The target is a SKP1-like protein from Salicaceae, the willow family: MASSETTTKVLKLKTSDNEVFEVEEKAALQSGIIKSMVEDGYGTDDAIPLFNVEKKTLAKIVEWLKKHASDASKDELEKWDADFVDVDTDSLYDLLLASNYLSVEVLLGQLVQKVADMIKGKQPEEIRKLFNIKNDFTPEEEEEIRKDNAWAFKL

The starting design is a 65-residue minibinder: DFEEKMKEDAERFGGKKGLNFREFLEEGYEIARVLPPSITFEEFKKFYLENPKIFSLLFEKIYLN

The predicted pose of the binder on its target:
Amino acid sequence: MASSETTTKVLKLKTSDNEVFEVEEKAALQSGIIKSMVEDGYGTDDAIPLFNVEKKTLAKIVEWLKKHASDASKDELEKWDADFVDVDTDSLYDLLLASNYLSVEVLLGQLVQKVADMIKGKQPEEIRKLFNIKNDFTPEEEEEIRKDNAWAFKL
Amino acid sequence: DFEEKMKEDAERFGGKKGLNFREFLEEGYEIARVLPPSITFEEFKKFYLENPKIFSLLFEKIYLN
């Protein structure tokens, strides 16, 4: 027999820190960047380089890609996705940047929705506390920002 | 450029909530600072311009939802 009945093509994805991940093509093509690179002829024999995604972050994204390429029901995905985005803010930031760079549009929307839900209706002081952001601006620095953006205060 | 992008975002997102542009700049700036670890305004401007899709989606979900 020359080959198996259904060939699941596997793409090799190489991280910025040189780790290689093997991902089924149907899962990987949920990334607009990977899809474009495959359409341009990448990924036949060589790994597809992902210059701005490190192995720790890509591992999490691959987990999401596999789940969303599976036979899971819509209800199962909703529960799984809610758990997936329930992470610390540093991880949320890393996933958000990487999903944007990879153009995983569905995941990007979910991550942005999580951030929006965390901050909607809060005052700046509450937001800084939630995300461990120190207020580094003095009153003088805030005034200089207003002067530098005087065009913004004419509305 | 940054000024042009902020004006576009303020018109697109701020008007629906009733914010004037100054209110949008102050509120949107604090929202946008959530994402980068950077602390300088120049670094914020760079991050904001480099990630237009992130900020468009974020403002859409906060102000247009």

The site is a largely helical, hydrophobic surface running from target Tyr93 and Leu96 through Val115 and Ile119 to Phe137 and Trp151, with charged residues scattered alongside. Every structure and outcome described here is computed, not measured. Each candidate carries mutations in the binder and is compared with the baseline, the best design so far.

## Positions 3 and 25

Problem: What happens with phenylalanine in place of both Glu3 in helix 1 and Leu25 in helix 2?

Solution: Computed binding holds level, and the baseline stays. Phe3 gives up glutamate's hydrogen bond to target Trp151 and only grazes Ile145 and Asn149. Phe25 meets target Phe153, as leucine does.

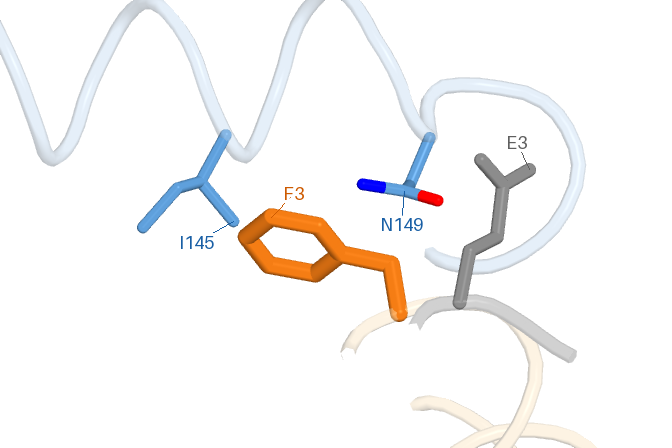
Phenylalanine in place of Glu3 near target Ile145 and Asn149, with the old binder overlaid on the new pose (old side chain gray, new orange, target blue). These views use one predicted model apiece and draw its polar contacts as dashes; only those that persist from model to model count as bonds in the text.

## Positions 25 and 41

Problem: What about methionine in place of Leu25, with histidine in place of Phe41 in helix 3?

Solution: The candidate roughly ties and is not kept. Met25 shifts from target Phe153 to Ala152. His41 retains the contact with target Ile145 and adds Phe137 and Glu144, for no net benefit.

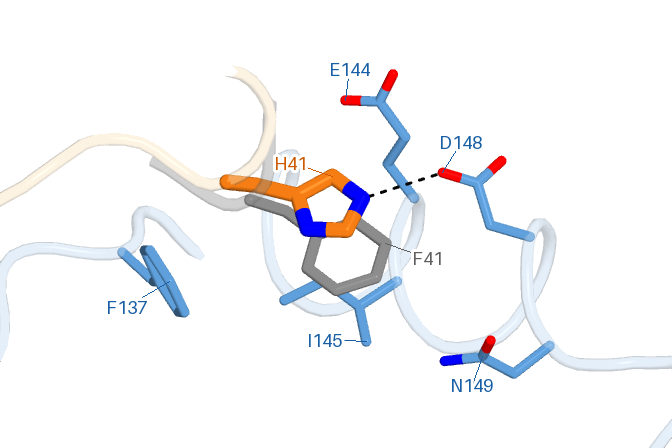
Histidine in place of Phe41, with target Phe137, Glu144 and Ile145.

## Position 25

Problem: How does valine in place of Leu25 fare alone?

Solution: Predicted binding is about the same, so leucine stays. Valine touches target Ala152 instead of Phe153. This position seems to tolerate hydrophobic side chains of varied size.

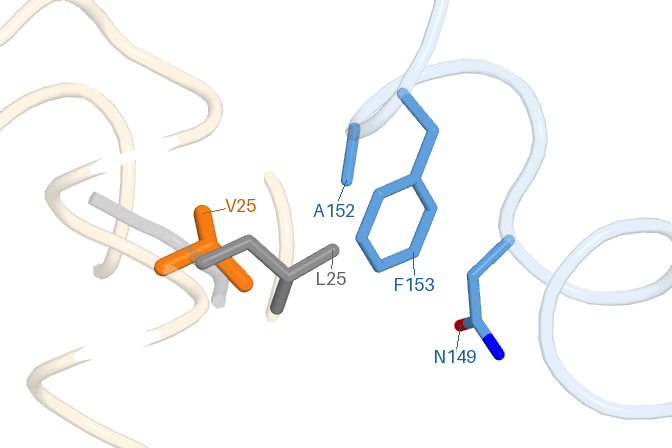
Valine in place of Leu25, with target Ala152 and Phe153.

## Position 47

Problem: What does methionine in place of Phe47, in helix 3, do?

Solution: Computed binding goes up, making this the new baseline. The contact moves from target Leu97 to Tyr93, while binder Leu35 gains target Leu96. A flexible hydrophobic chain may fit this surface more easily than a rigid ring.

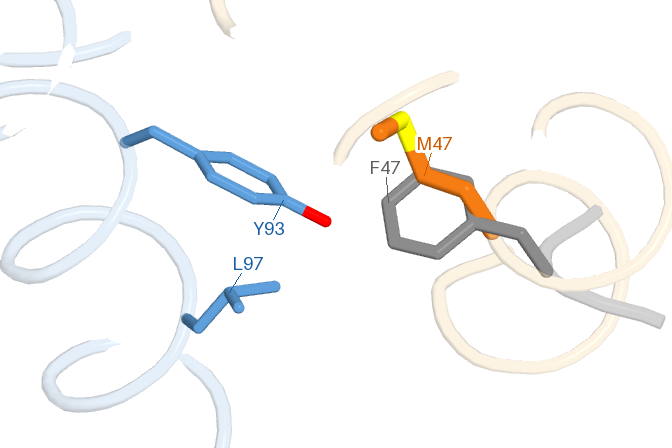
Methionine in place of Phe47, with target Tyr93 and Leu97.

## Position 35

Problem: How does tyrosine in place of Leu35, in helix 2, compare?

Solution: It is a poorer predicted binder and is dropped. Both side chains touch target Tyr93, Leu96 and Val115, so those contacts do not explain the loss. A bulkier ring with a polar hydroxyl may suit this oily patch less well.

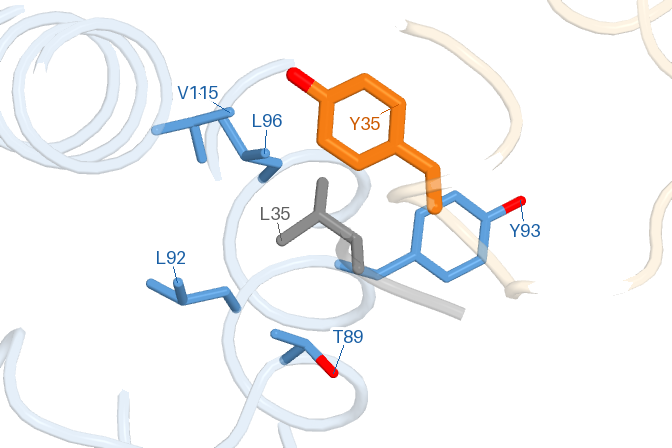
Tyrosine in place of Leu35, with target Tyr93, Leu96 and Val115.

## Positions 27 and 41

Problem: What follows from tryptophan in place of Glu27, in helix 2, and asparagine in place of Phe41?

Solution: Computed binding goes down sharply, and neither is kept. Trp27 reaches target Lys122, Gln123 and Ile127, where glutamate has no lasting partner. Asn41 trades a faint touch on target Asn149 for contact with Ile145 and a hydrogen bond to Asp148. Binder Arg33 nears the like-charged target Arg128, but the cause of the fall is unclear.

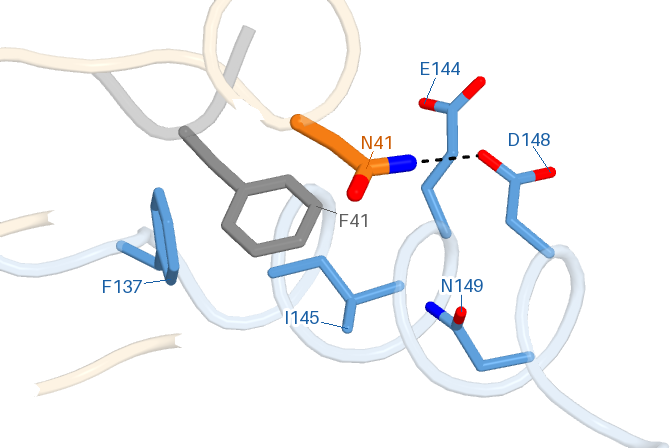
Asparagine in place of Phe41, with target Ile145, Asp148 and Asn149.

## Position 2

Problem: What comes of asparagine in place of Phe2, in helix 1?

Solution: It is far inferior by the score and is discarded. Phenylalanine only brushes target Asn149 and Trp151, and asparagine has no stable contact. Binder Met6 also loses target Trp151, so the ring may help hold helix 1 in position.

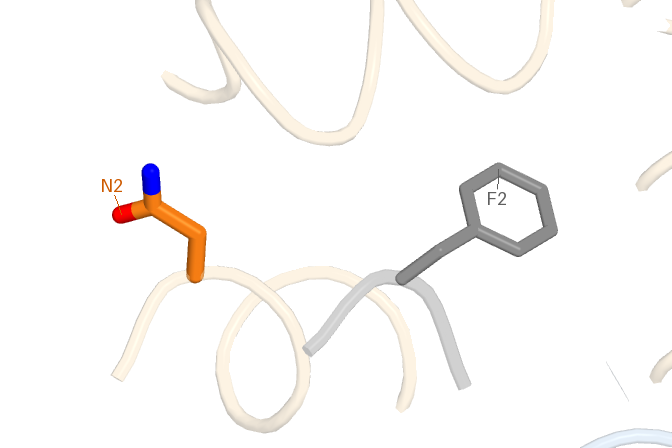
Asparagine in place of Phe2, with the old binder overlaid on the new pose and no target residue close enough to draw.

## Position 35 again

Problem: What about glutamate in place of Leu35?

Solution: This is predicted to diminish binding greatly, so leucine stays. Its contacts with target Tyr93, Leu96 and Val115 give way to a complex that cannot be modelled reliably. Burying a charge there is probably costly.

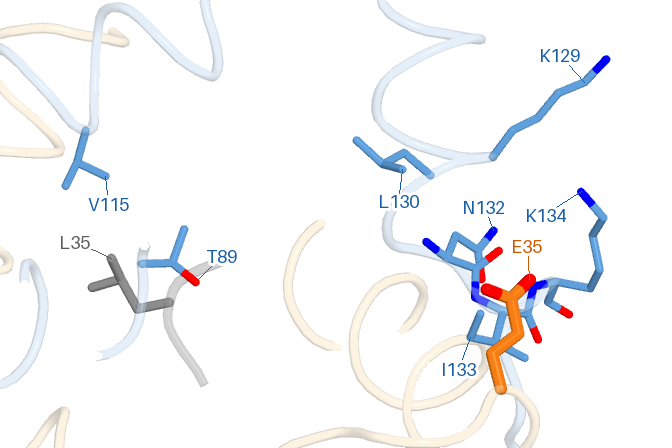
Glutamate in place of Leu35, overlaid on the earlier pose, with target Thr89, Val115 and Ile133.

## Position 34

Problem: How does glutamine in place of Val34, in helix 2, fare?

Solution: Computed binding goes down, and valine remains. Valine rests against target Ile119 and Phe131, whereas glutamine merely skims Thr89, Lys122 and Leu130. The polar amide appears ill suited to valine's hydrophobic neighbours.

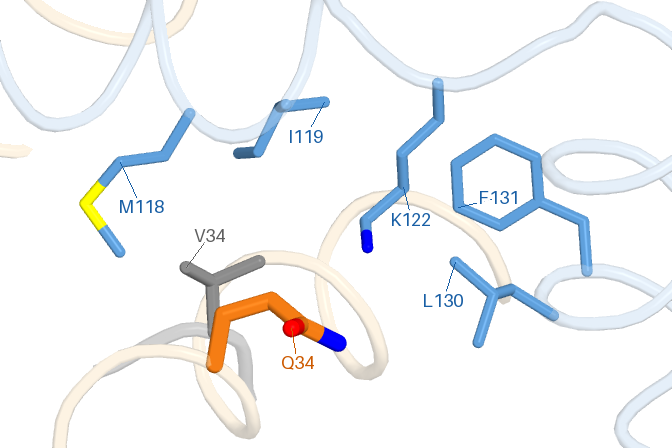
Glutamine in place of Val34, with target Ile119, Lys122, Leu130 and Phe131.

## Position 47 again

Problem: What does lysine in place of Met47 do?

Solution: The candidate is a much poorer predicted binder and is set aside. Methionine lies against target Tyr93, but with lysine the binder's placement is uncertain. Both chains are flexible, so the charge is the likely trouble.

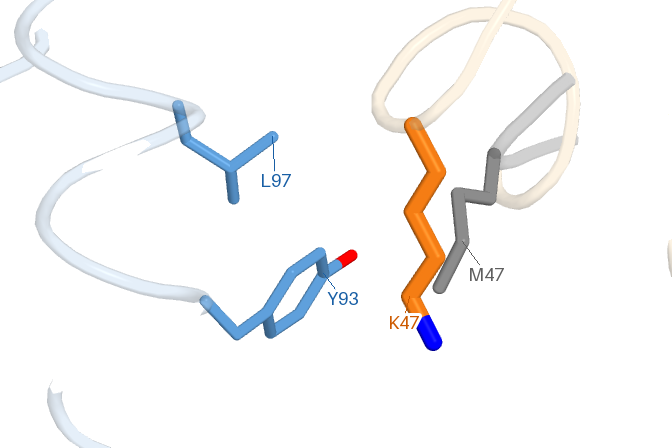
Lysine in place of Met47, overlaid on the earlier pose, with target Tyr93 and Leu97.

## Position 54

Problem: What happens with arginine in place of Ile54, in helix 4?

Solution: Computed binding goes down steeply, and isoleucine stays. It nestles against target Leu96, Leu97 and Asn100, while arginine yields no dependable arrangement. A long, charged chain probably cannot settle beside those leucines.

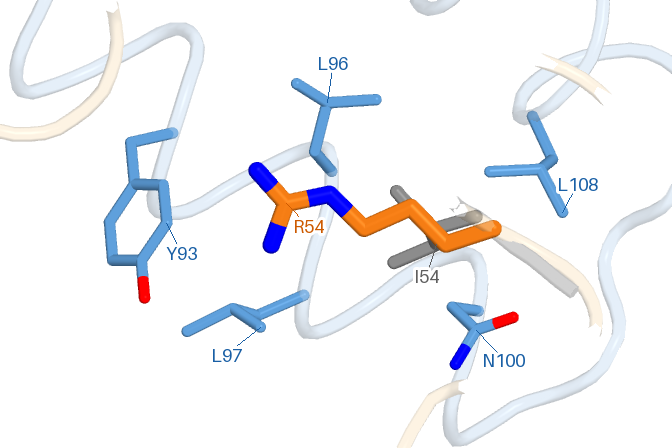
Arginine in place of Ile54, with target Leu96, Leu97 and Asn100.

## Positions 30 and 53

Problem: What about leucine in place of Glu30, in helix 2, with arginine in place of Lys53, in helix 4?

Solution: The pair is predicted to boost binding and enters the baseline. Glu30 has no consistent partner in the preceding baseline, but Leu30 meets target Pro124, Ile127 and Ile133. Arg53 preserves lysine's salt bridge to target Glu105 and contact with Leu108. The added hydrophobic packing may help, though neither mutation is tested alone.

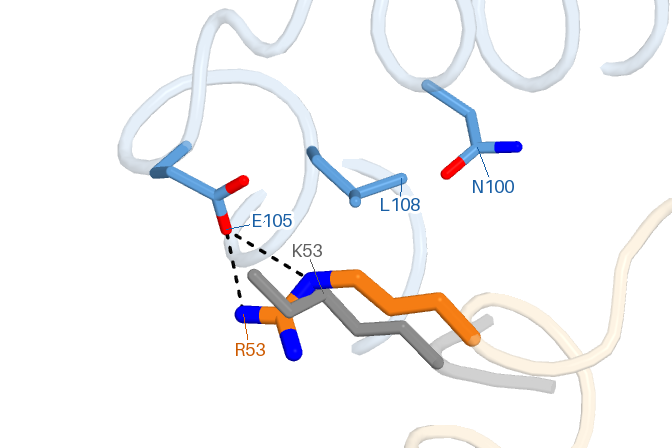
Arginine in place of Lys53, with target Asn100, Glu105 and Leu108.

## Positions 3 and 22

Problem: How does glutamine in place of Glu3 combine with lysine in place of Arg22, in helix 2?

Solution: Computed binding hardly moves, and neither carries forward. Gln3 touches target Asp148, as glutamate now does. Lys22 maintains the salt bridge to target Glu142 and adds Phe153, leaving the chemistry similar.

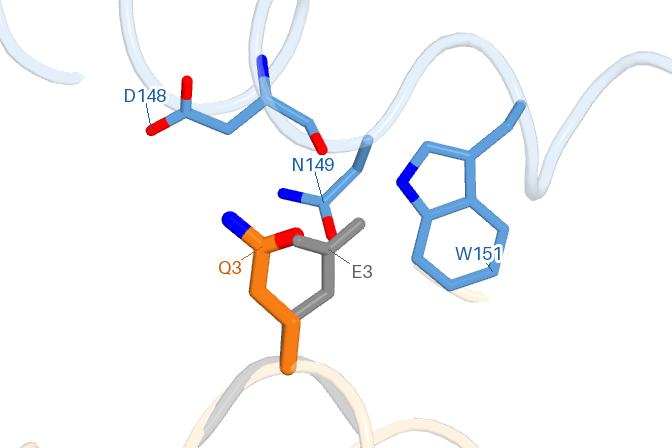
Glutamine in place of Glu3, with target Asp148, Asn149 and Trp151.

## Position 53

Problem: What comes of glutamine in place of Arg53?

Solution: It is comparable by the score, so arginine remains. The salt bridge to target Glu105 becomes a hydrogen bond, and contact with Leu108 persists. A neutral hydrogen-bond donor seems sufficient here.

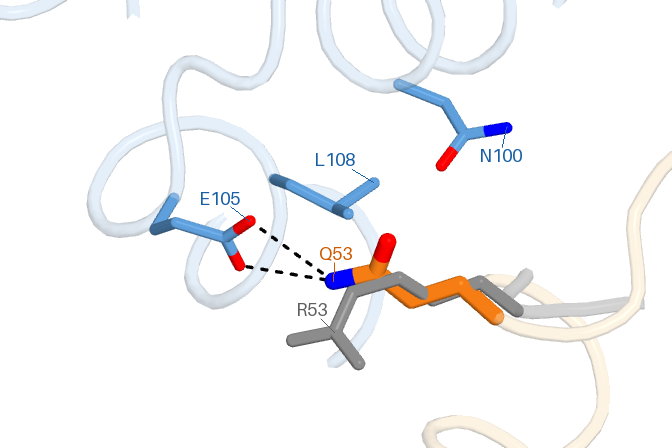
Glutamine in place of Arg53, with target Glu105 and Leu108.

## Positions 34 and 36

Problem: What follows from leucine in place of Val34 and lysine in place of Pro36, in the adjoining loop?

Solution: This is a better predicted binder and becomes the baseline. Leu34 keeps target Ile119 and Phe131, adds Met118 and Ile133, and makes a backbone hydrogen bond to Thr89. Lys36 retains proline's contact with target Tyr93 and forms a salt bridge with Asp90. Fuller packing and charge pairing could both contribute.

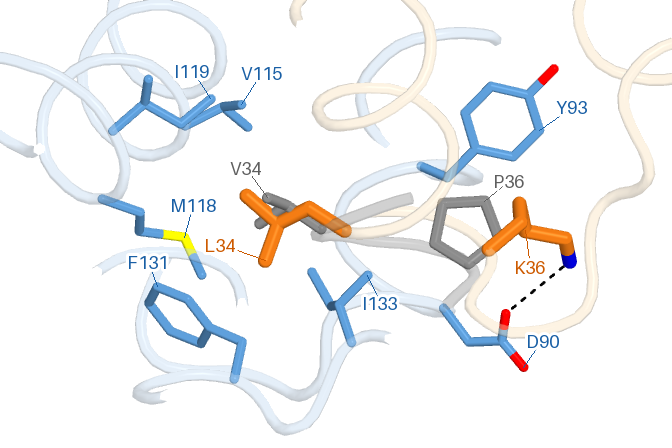
Leucine in place of Val34 and lysine in place of Pro36, with target Asp90, Tyr93, Met118, Ile119 and Phe131.

## Positions 26 and 34

Problem: What about aspartate in place of Glu26, in helix 2, with tryptophan in place of Leu34?

Solution: Computed binding goes down a long way, and both are dropped. Neither acid at 26 holds a target contact. Trp34 keeps leucine's target partners except Ile133. Its bulk may fit badly, but aspartate, a poor helix former, could also be responsible.

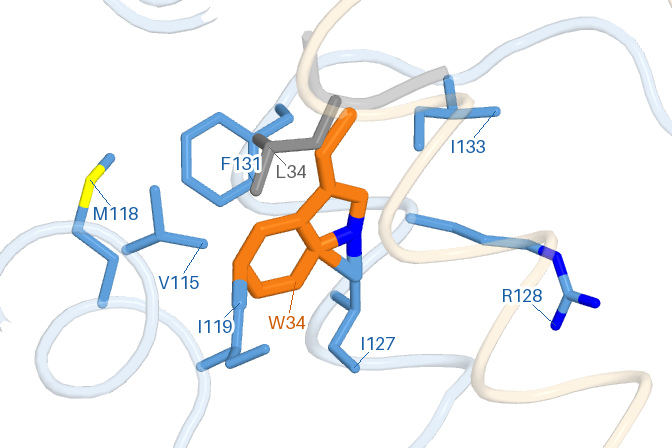
Tryptophan in place of Leu34, with target Met118, Ile119, Phe131 and Ile133.

## Position 33

Problem: How does lysine in place of Arg33, in helix 2, compare?

Solution: Predicted binding is essentially unchanged, and arginine stays. Both touch target Ile133. Lysine escapes the nearby positive charge of target Arg128 and pairs with Asp136, but loses a hydrogen bond to the Lys134 backbone. These effects may cancel.

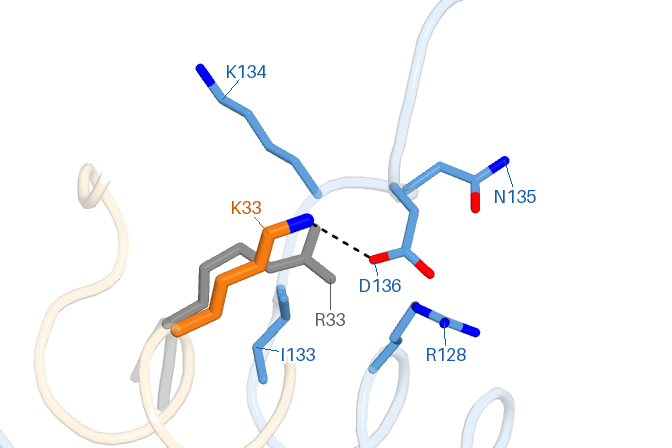
Lysine in place of Arg33, with target Arg128, Ile133, Lys134 and Asp136.

## What the predictions favor

The best design carries Leu30, Leu34, Lys36, Met47 and Arg53. It is a far better predicted binder than the start, with a confidently modelled interface: DFEEKMKEDAERFGGKKGLNFREFLEEGYLIARLLKPSITFEEFKKMYLENPRIFSLLFEKIYLN

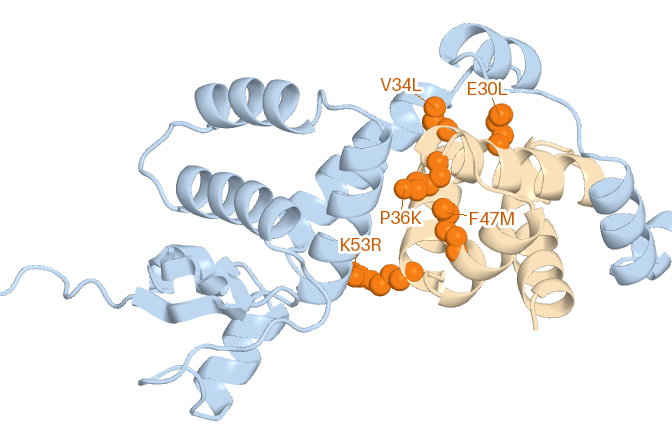
The final complex, with the target pale blue, the binder pale orange and side chains that differ from the start as orange spheres.

The predictions favor medium-sized hydrophobic side chains at the core. Binder Leu35, Met47 and Ile54 cover target Tyr93, Leu96, Leu97 and Val115, while binder Leu30 and Leu34 cover the patch around target Ile119, Ile127, Phe131 and Ile133. Binder Leu57, Leu58 and Ile62, never varied, extend this surface.

At the rim, the models accommodate polar partners for the target's acids: binder Lys36 for Asp90, a basic residue at 22 for Glu142, and arginine or glutamine at 53 for Glu105. Binder positions 3 and 25 appear tolerant, whereas Phe2 is worth keeping despite its faint contact.

The predictions argue against charge at binder positions 35, 47 and 54, glutamine at 34, tyrosine at 35 and, less certainly, tryptophan at 34.